Engineer: The target is the Roadblock/LAMTOR2 domain-containing protein from Haladaptatus, with the sequence: MNADELITELQDAVGDSLRTIAIGDADSETFSIAFMRDDIGALYSDSERQKIAHDLVLENLVEVRQEDLFEPLGDLQFTTRVFEHGINVIGWGGTRGAFIGLDPDETLIPTTIRACRTVFD

The starting minibinder is: SERARLIAYLAGLQDLLVALQNKHAQLIRRLANYRRTGKYGEDTPPFKHDKRKAAIVKKKARIVKRTIARTQAQLRQ

Modelled complex:
Amino acid sequence: MNADELITELQDAVGDSLRTIAIGDADSETFSIAFMRDDIGALYSDSERQKIAHDLVLENLVEVRQEDLFEPLGDLQFTTRVFEHGINVIGWGGTRGAFIGLDPDETLIPTTIRACRTVFD
Amino acid sequence: SERARLIAYLAGLQDLLVALQNKHAQLIRRLANYRRTGKYGEDTPPFKHDKRKAAIVKKKARIVKRTIARTQAQLRQ
Repeated sequence: MNADELITELQDAVGDSLRTIAIGDADSETFSIAFMRDDIGALYSDSERQKIAHDLVLENLVEVRQEDLFEPLGDLQFTTRVFEHGINVIGWGGTRGAFIGLDPDETLIPTTIRACRTVFD
Repeated sequence: SERARLIAYLAGLQDLLVALQNKHAQLIRRLANYRRTGKYGEDTPPFKHDKRKAAIVKKKARIVKRTIARTQAQLRQ
């Protein structure tokens, strides 16, 4: 997964509605902010970034339960959470993955997933 | 309490480890069956998918084991 390529694809797809791109690896428990919109950057602390990294690692590890429950559907590729004031899309390839924060517009979801698929390999 | 929270978290991690180990064993058995019967050659998409998945699941099991060890150390404080 190439961070610069992901940033480019997502900015082209969703423009100013893109809040955050974070890329991580559950194995190393590393988590790097690749892009942060200015208004979001003022709101996040180091503590909140640690929480995001912990949740991302945990999300990766528990995927096996969803895949066991819904075995005919194959591998889980994306998890989307729609909040009142924002949308989070999480995509994984093995233990590597991306967390993408968006403004609260549901029409962004399919565009975001397509953009991620062009970069994930 | 924090101790009760860690105990519940540890129990969840241990259950997750069992799930990952079972999935890994299942995938290893499927790969062995592919080889034995010749149903899928090693260059086919189903074989490649299951092989890659087995490696990923094994890695996730190692991550959970590491997290269990850290949580157990926290409970000993």

Analyst: Every structure here is computed, and each effect on binding is a judgment drawn from how a prediction scores the interface, not a measurement.

Engineer: The first candidate is A55→K, in the binder's second helix. The alanine has no lasting contact with the target. What does lysine do?

Analyst: The score is about level, so the starting sequence remains the working design. Lysine finds no steady partner either, which probably leaves its charge with little to contribute.

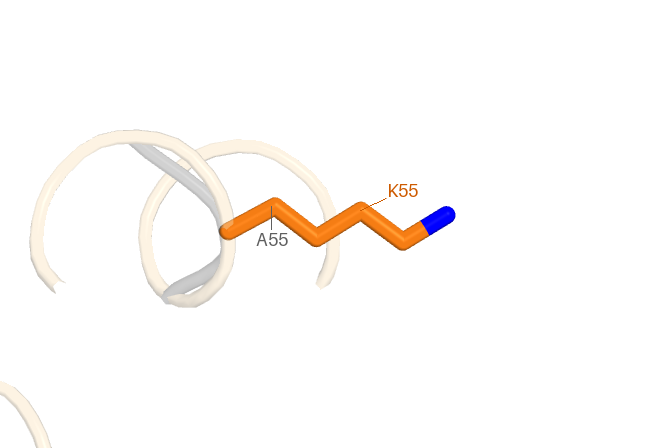
A55→K, with no target residue near enough to draw; close-ups show the old side chain in gray, the new one in orange and target residues in blue. Dashes in these pictures mark polar contacts in a single prediction; the discussion ignores those that don't recur across predictions.

Engineer: Next come Q26→E in the first helix and R70→W in the second. The glutamine grazes target E71, and the arginine forms a salt bridge with target E29.

Analyst: Predicted binding hardly moves, and neither change is kept. The glutamate puts a negative charge near target E71, while the tryptophan makes no steady contact. Both look like liabilities, so the contacts don't explain the tie.

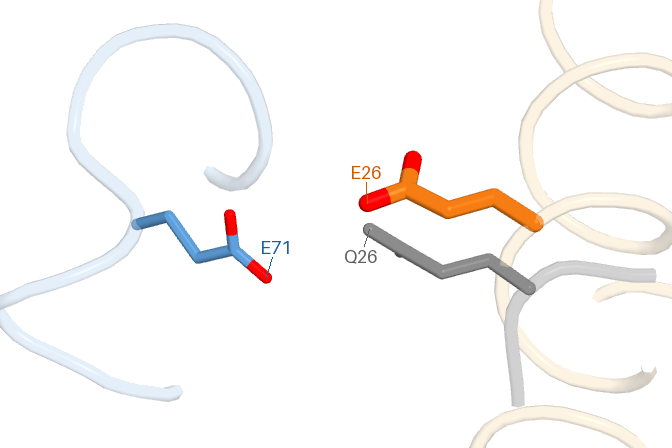
Q26→E beside target E71.

Engineer: What about L16→E? That first-helix leucine rests against target L61 and V62.

Analyst: It is inferior by the score and is dropped. The binder no longer has a reliably predicted placement. Pressing a carboxylate against hydrophobic side chains likely costs it water without offering a partner in return.

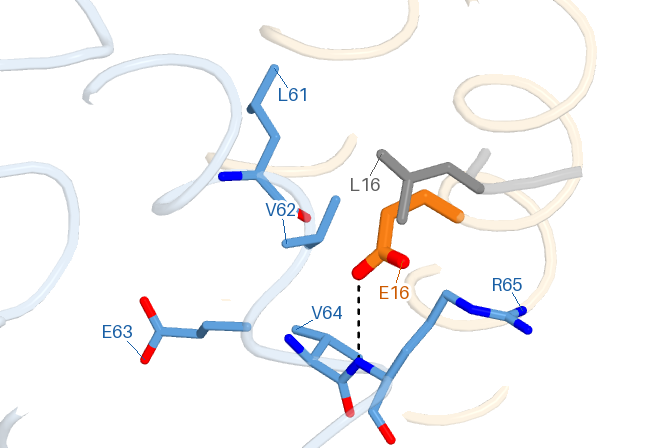
L16→E with target L61, V62, E63, V64 and R65.

Engineer: Take I56→L with I63→F, both in the second helix. The first isoleucine lies against target G94, and the second against target A26, D27 and L61.

Analyst: This is a far better predicted binder and becomes the working design. The leucine touches target G94 and T95, and the phenylalanine meets target A26, E29 and V57. The whole binder shifts: its R5 now leans on target K51, and its Y9 on target H54 and L58. Meanwhile binder L16 loses target V62, and binder L20 and K23 ease away from target V64. The new seating may explain the gain, but this candidate cannot divide the credit between the changes.

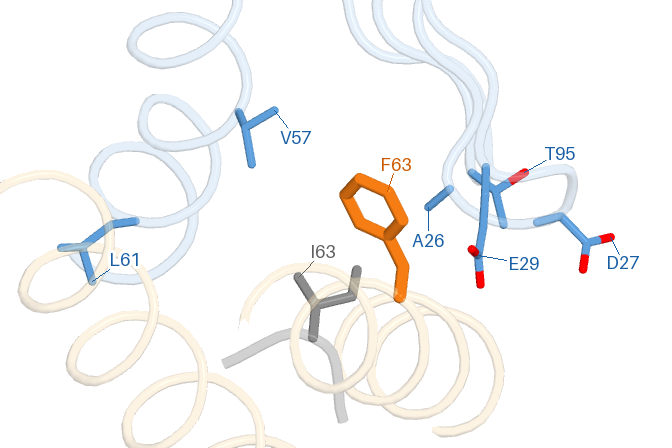
I63→F with target A26, D27, E29, V57, L61 and T95.

Engineer: Now E2→S and Y9→R, in the first helix. The glutamate only brushes target Q50, while the tyrosine sits against target H54 and L58.

Analyst: The pair is computed to be strongly unfavorable, with no dependable binding arrangement, and is discarded. Trading an aromatic ring for a charge beside a target leucine is a plausible cause, though the serine's share is unknown.

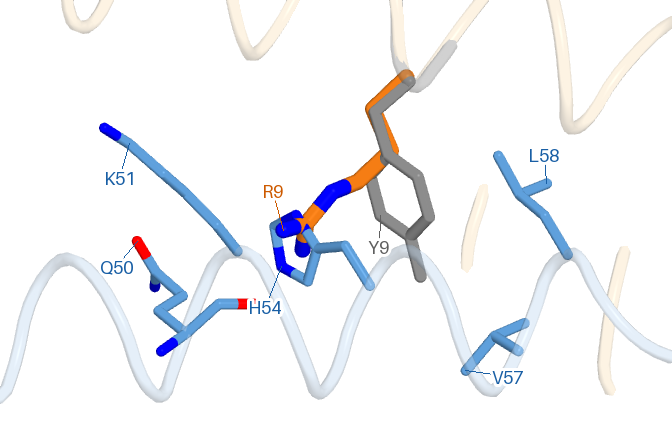
Y9→R, overlaid on the working design's pose, with target Q50, K51, H54, V57 and L58.

Engineer: Binder L20, in the first helix, now makes only glancing contact with target V64. How does L20→W fare?

Analyst: It gives a poorer predicted binder, so leucine stays. Tryptophan does reach target N60 and V64, but binder K60 loses its hydrogen bond to target N60, and binder F63 loses target V57. The bulky ring seems to gain its own contacts at the expense of the second helix.

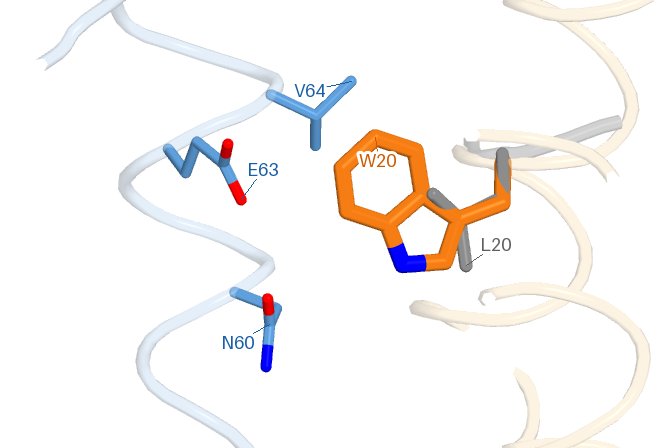
L20→W with target N60, E63 and V64.

Engineer: And K60→L? This second-helix lysine hydrogen-bonds to target N60 and pairs with the charge of target E63.

Analyst: By the score it is far inferior, and the lysine is retained. The prediction cannot place the binder with confidence. Leucine supplies neither a hydrogen-bond donor nor a positive charge, which probably leaves those polar target groups unsatisfied.

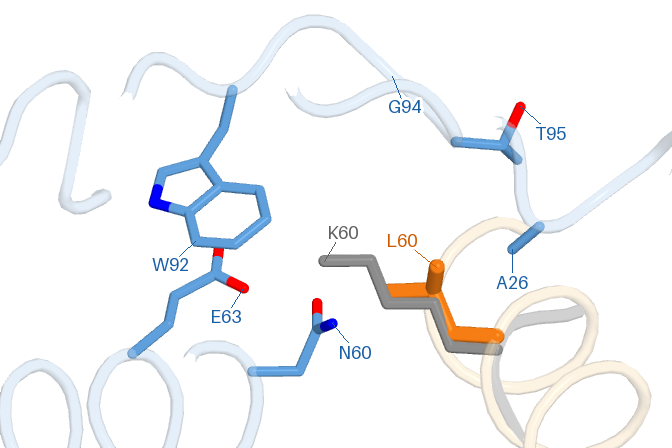
K60→L, overlaid on the working design's pose, with target A26, N60, E63, W92, G94 and T95.

Engineer: Then there is A19→M, where a first-helix alanine lightly touches target L61 and V64.

Analyst: That change is computed to be unfavorable and is set aside. Methionine lies against target L61, V64 and R65, so the contacts alone don't account for the drop. Perhaps a small residue lets the helix sit more comfortably.

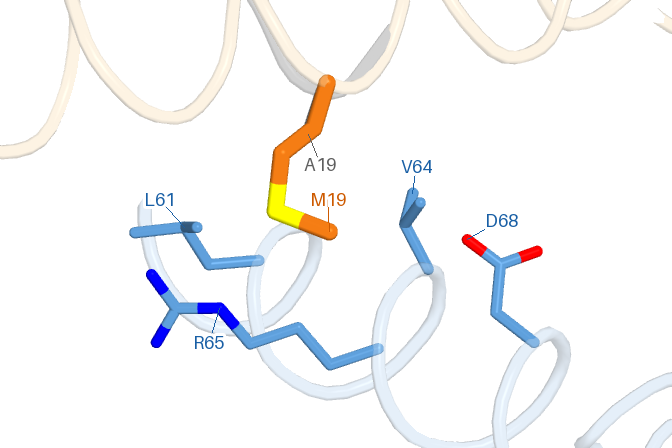
A19→M with target L61, V64, R65 and D68.

Engineer: Farther along that helix, binder R30 makes a salt bridge with target E71. What happens with R30→Y?

Analyst: Tyrosine is superior by the score and joins the working design. It hydrogen-bonds to the same target E71. A stiffer side chain may be cheaper to hold in place than a flexible arginine, although the contacts don't establish why the exchange helps.

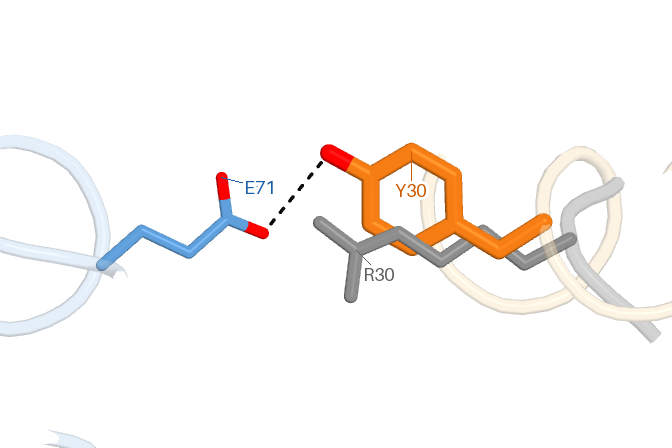
R30→Y beside target E71.

Engineer: L56→I restores the starting residue at that second-helix position. The leucine currently contacts target G94 and T95.

Analyst: The result is a better predicted binder, and it is carried forward. Isoleucine touches only target G94, while binder R62 gains a salt bridge with target D27. Its branched shape may settle the helix better against the target's loops. This also suggests that phenylalanine at binder position 63 drove the earlier paired gain.

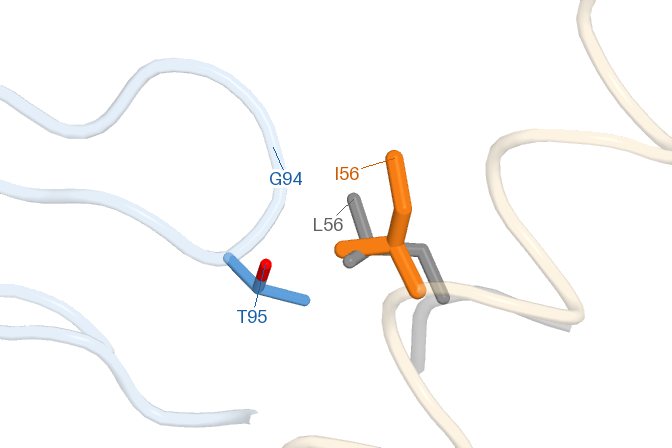
L56→I with target G94 and T95.

Engineer: Consider R5→A with F63→I. The first-helix arginine hydrogen-bonds to target S47 and Q50 and lies along target K51, despite their like charges. The second-helix phenylalanine contacts target A26, E29 and V57.

Analyst: Together they are computed to be highly unfavorable, and neither is adopted. The binder's position becomes uncertain. Alanine cannot make the hydrogen bonds and isoleucine lacks the broad ring, so both helices probably lose support, in proportions this candidate cannot separate.

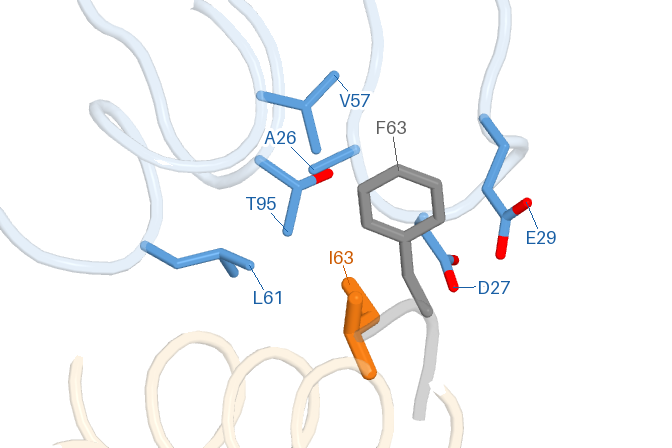
F63→I with target A26, D27, E29, V57, L61 and T95.

Engineer: What does K53→E do? That second-helix lysine forms salt bridges with target E63, E67 and D75.

Analyst: It makes a much poorer predicted binder, so the working design holds. The glutamate sits near the like charge of target D75. Binder Y9 also loses target V57, and binder R62 its bridge to target D27. Attraction to an acidic cluster has most likely turned into repulsion.

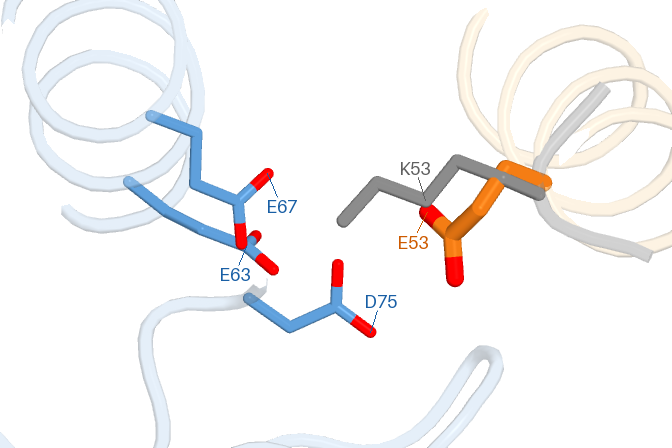
K53→E with target E63, E67 and D75.

Engineer: Back at the start of the first helix is E2→F. The glutamate just skims target Q50.

Analyst: Phenylalanine comes out inferior by the score and is not kept. It finds no steady contact, though binder K23 gains a salt bridge with target D68. These contacts offer no clear reason for the decline.

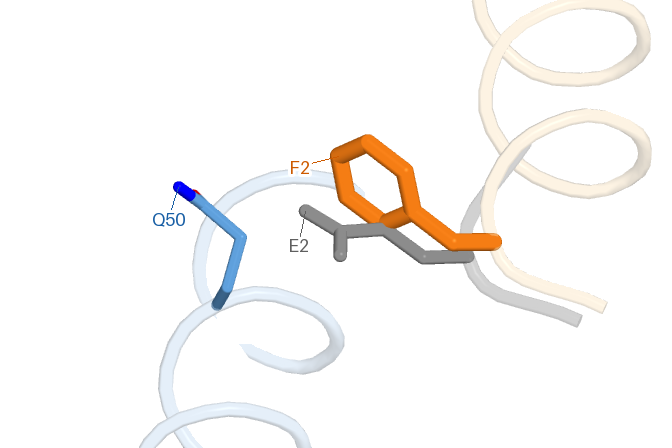
E2→F near target Q50.

Engineer: How about K60→Y? In the working design, this lysine lies against target N60, hydrogen-bonds to it and to the backbone of target G94, and bridges to target E63.

Analyst: Predicted binding is far poorer, with no trustworthy placement, and lysine stays. Tyrosine can donate a hydrogen bond, but it is rigid and uncharged. Taken with the leucine result, this suggests the site needs a positive group on a slender, flexible arm.

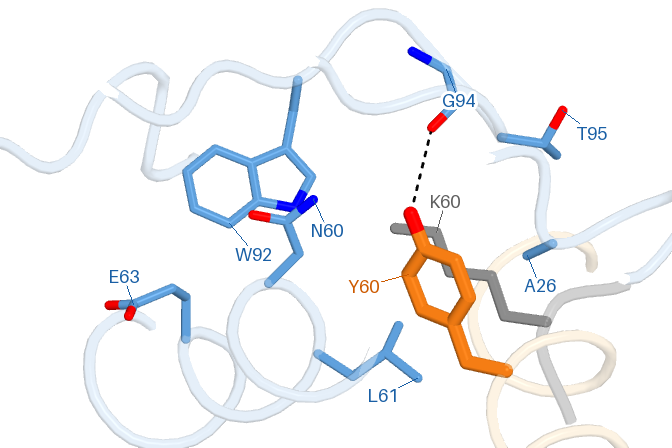
K60→Y with target A26, N60, L61, E63, W92, G94 and T95.

Engineer: The next candidate is R66→L, replacing a second-helix arginine that forms a salt bridge with target E29.

Analyst: It is markedly inferior by the score and is left behind. Leucine still touches target E29 but cannot balance its charge, which is the likely cost. Binder Y9 also slips off target V57, and binder H49 no longer rests against target D75.

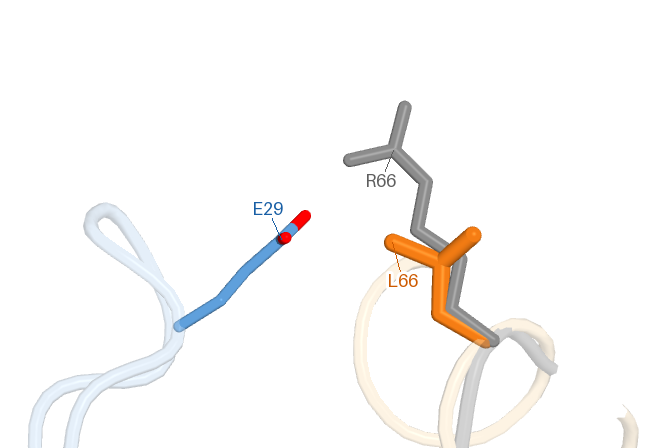
R66→L beside target E29.

Engineer: Now K59→R with K60→S, in the second helix. Binder K59 lies against target D27 and T95 and pairs with the aspartate's charge. Binder K60 engages target N60, E63 and G94.

Analyst: This combination is computed to be very unfavorable and is rejected, as no convincing complex emerges. Serine is short and neutral, so losing binder K60 could explain the result, in line with the other replacements there. The arginine cannot be judged separately.

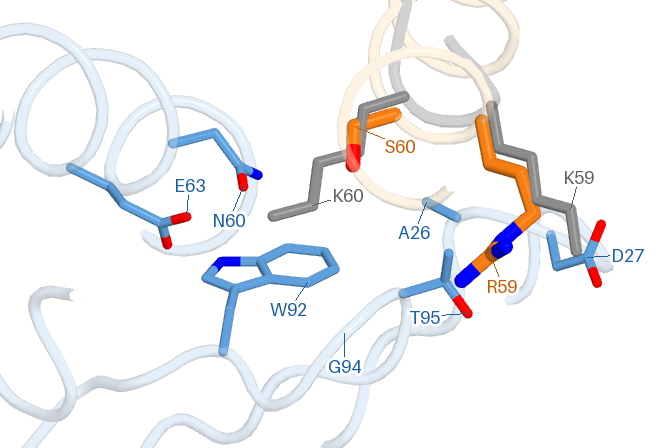
K60→S and K59→R, overlaid on the working design's pose, with target A26, D27, N60, E63, W92, G94 and T95.

Engineer: What of G12→A? This first-helix glycine is in faint contact with target L58 and L61.

Analyst: The two are roughly tied by the score, and glycine remains. The added methyl group meets target L58, while binder Y9 loses target V57 and binder H49 stops resting on target D75. Small gains and losses may cancel.

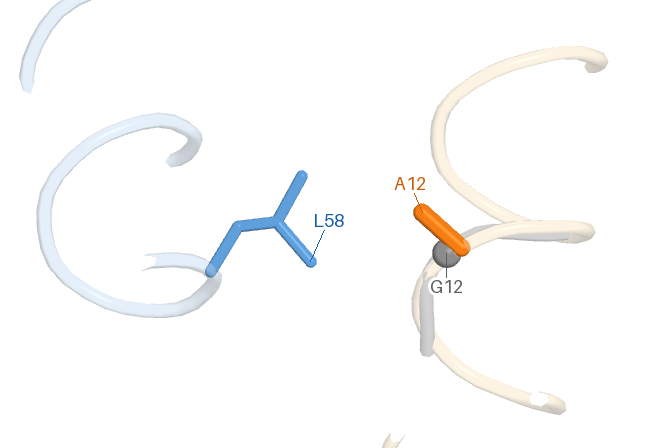
G12→A beside target L58.

Engineer: In the same helix, binder L6 grazes target Q50 and H54. Does L6→R matter?

Analyst: It is computed to be about neutral, leaving the working design as it is. Arginine only brushes target Q50, so this position is probably too peripheral for the swap to count.

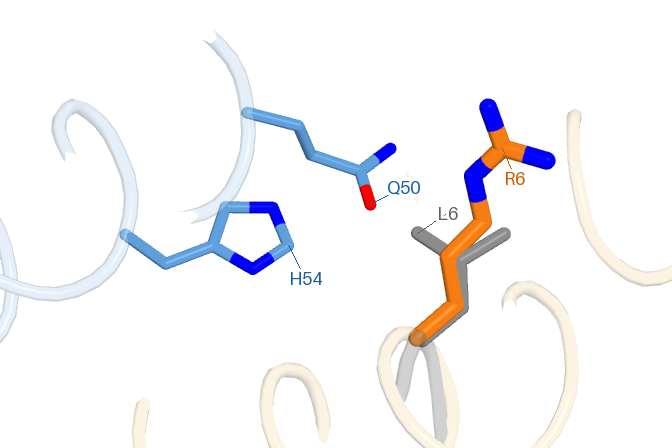
L6→R with target Q50 and H54.

Engineer: And R5→F? The arginine still hydrogen-bonds to target S47 and Q50 while lying alongside target K51.

Analyst: That is a poorer predicted binder, so arginine is kept. The ring contacts target K51 and H54 but cannot replace the hydrogen bonds. Elsewhere, binder L13, K23 and I56 pick up target L58, D68 and T95, respectively. Binder Y9 loses target V57, binder A19 loses target V64, and binder K60 loses its bond to the target G94 backbone. The lost hydrogen bonds plausibly outweigh the new contacts.

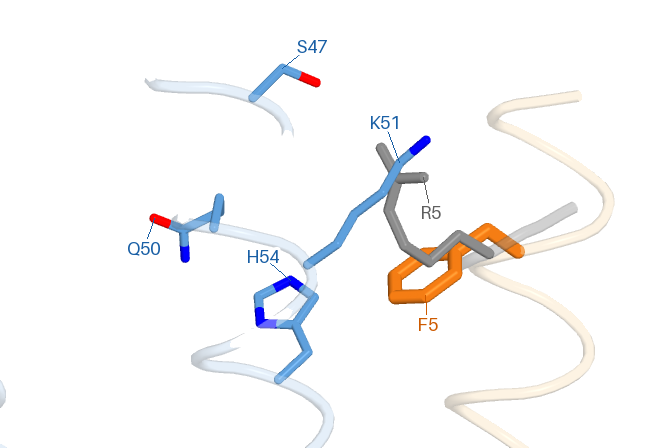
R5→F with target S47, Q50, K51 and H54.

Engineer: Which design is best overall?

Analyst: The one carrying R30→Y and I63→F, with isoleucine restored at position 56. It is a far better predicted binder than the start, and its interface is modelled with confidence. Its sequence is: SERARLIAYLAGLQDLLVALQNKHAQLIRYLANYRRTGKYGEDTPPFKHDKRKAAIVKKKARFVKRTIARTQAQLRQ

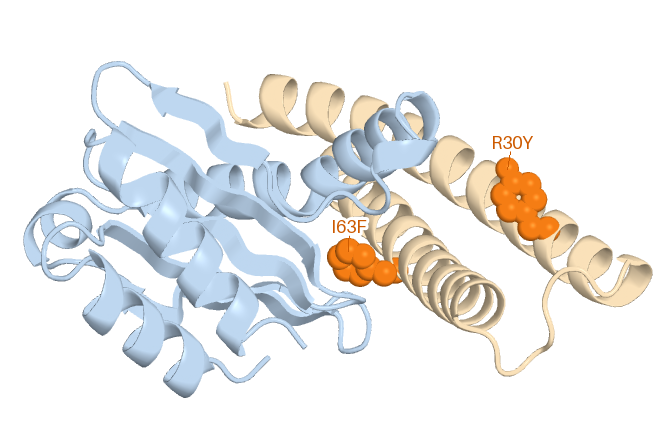
The final complex, with the target in pale blue, the binder in pale orange and side chains that differ from the start as orange spheres.

Engineer: So what does this target want from a binder?

Analyst: The predictions favor positive charges along the second helix, facing the target's acidic residues. The clearest cases are binder K53 at target E63, E67 and D75; binder K60 at target N60, E63 and the G94 backbone; and binder R66 at target E29. Binder K59 and R62 also pair with target D27, though neither is tested alone. Among these charges, the predictions prefer an aromatic ring at binder position 63, against target A26, E29 and V57, and isoleucine over leucine at binder position 56, beside target G94.

On the first helix, they favor a hydrogen-bonding arginine at binder position 5 for target S47 and Q50, and a hydrophobic residue at 16 for target N60 and L61. Binder Y9 covers target H54, V57 and L58, though its importance rests on a paired change. Tyrosine is preferred at binder position 30, even though its bond to target E71 is not a steady feature of the final model.

The predictions argue against removing or reversing the charges at binder positions 53, 60 and 66, putting an acid at 16, or adding bulk at 2, 19 and 20. Extra contact alone does not ensure better predicted binding, especially when it disturbs the polar pairings already in place.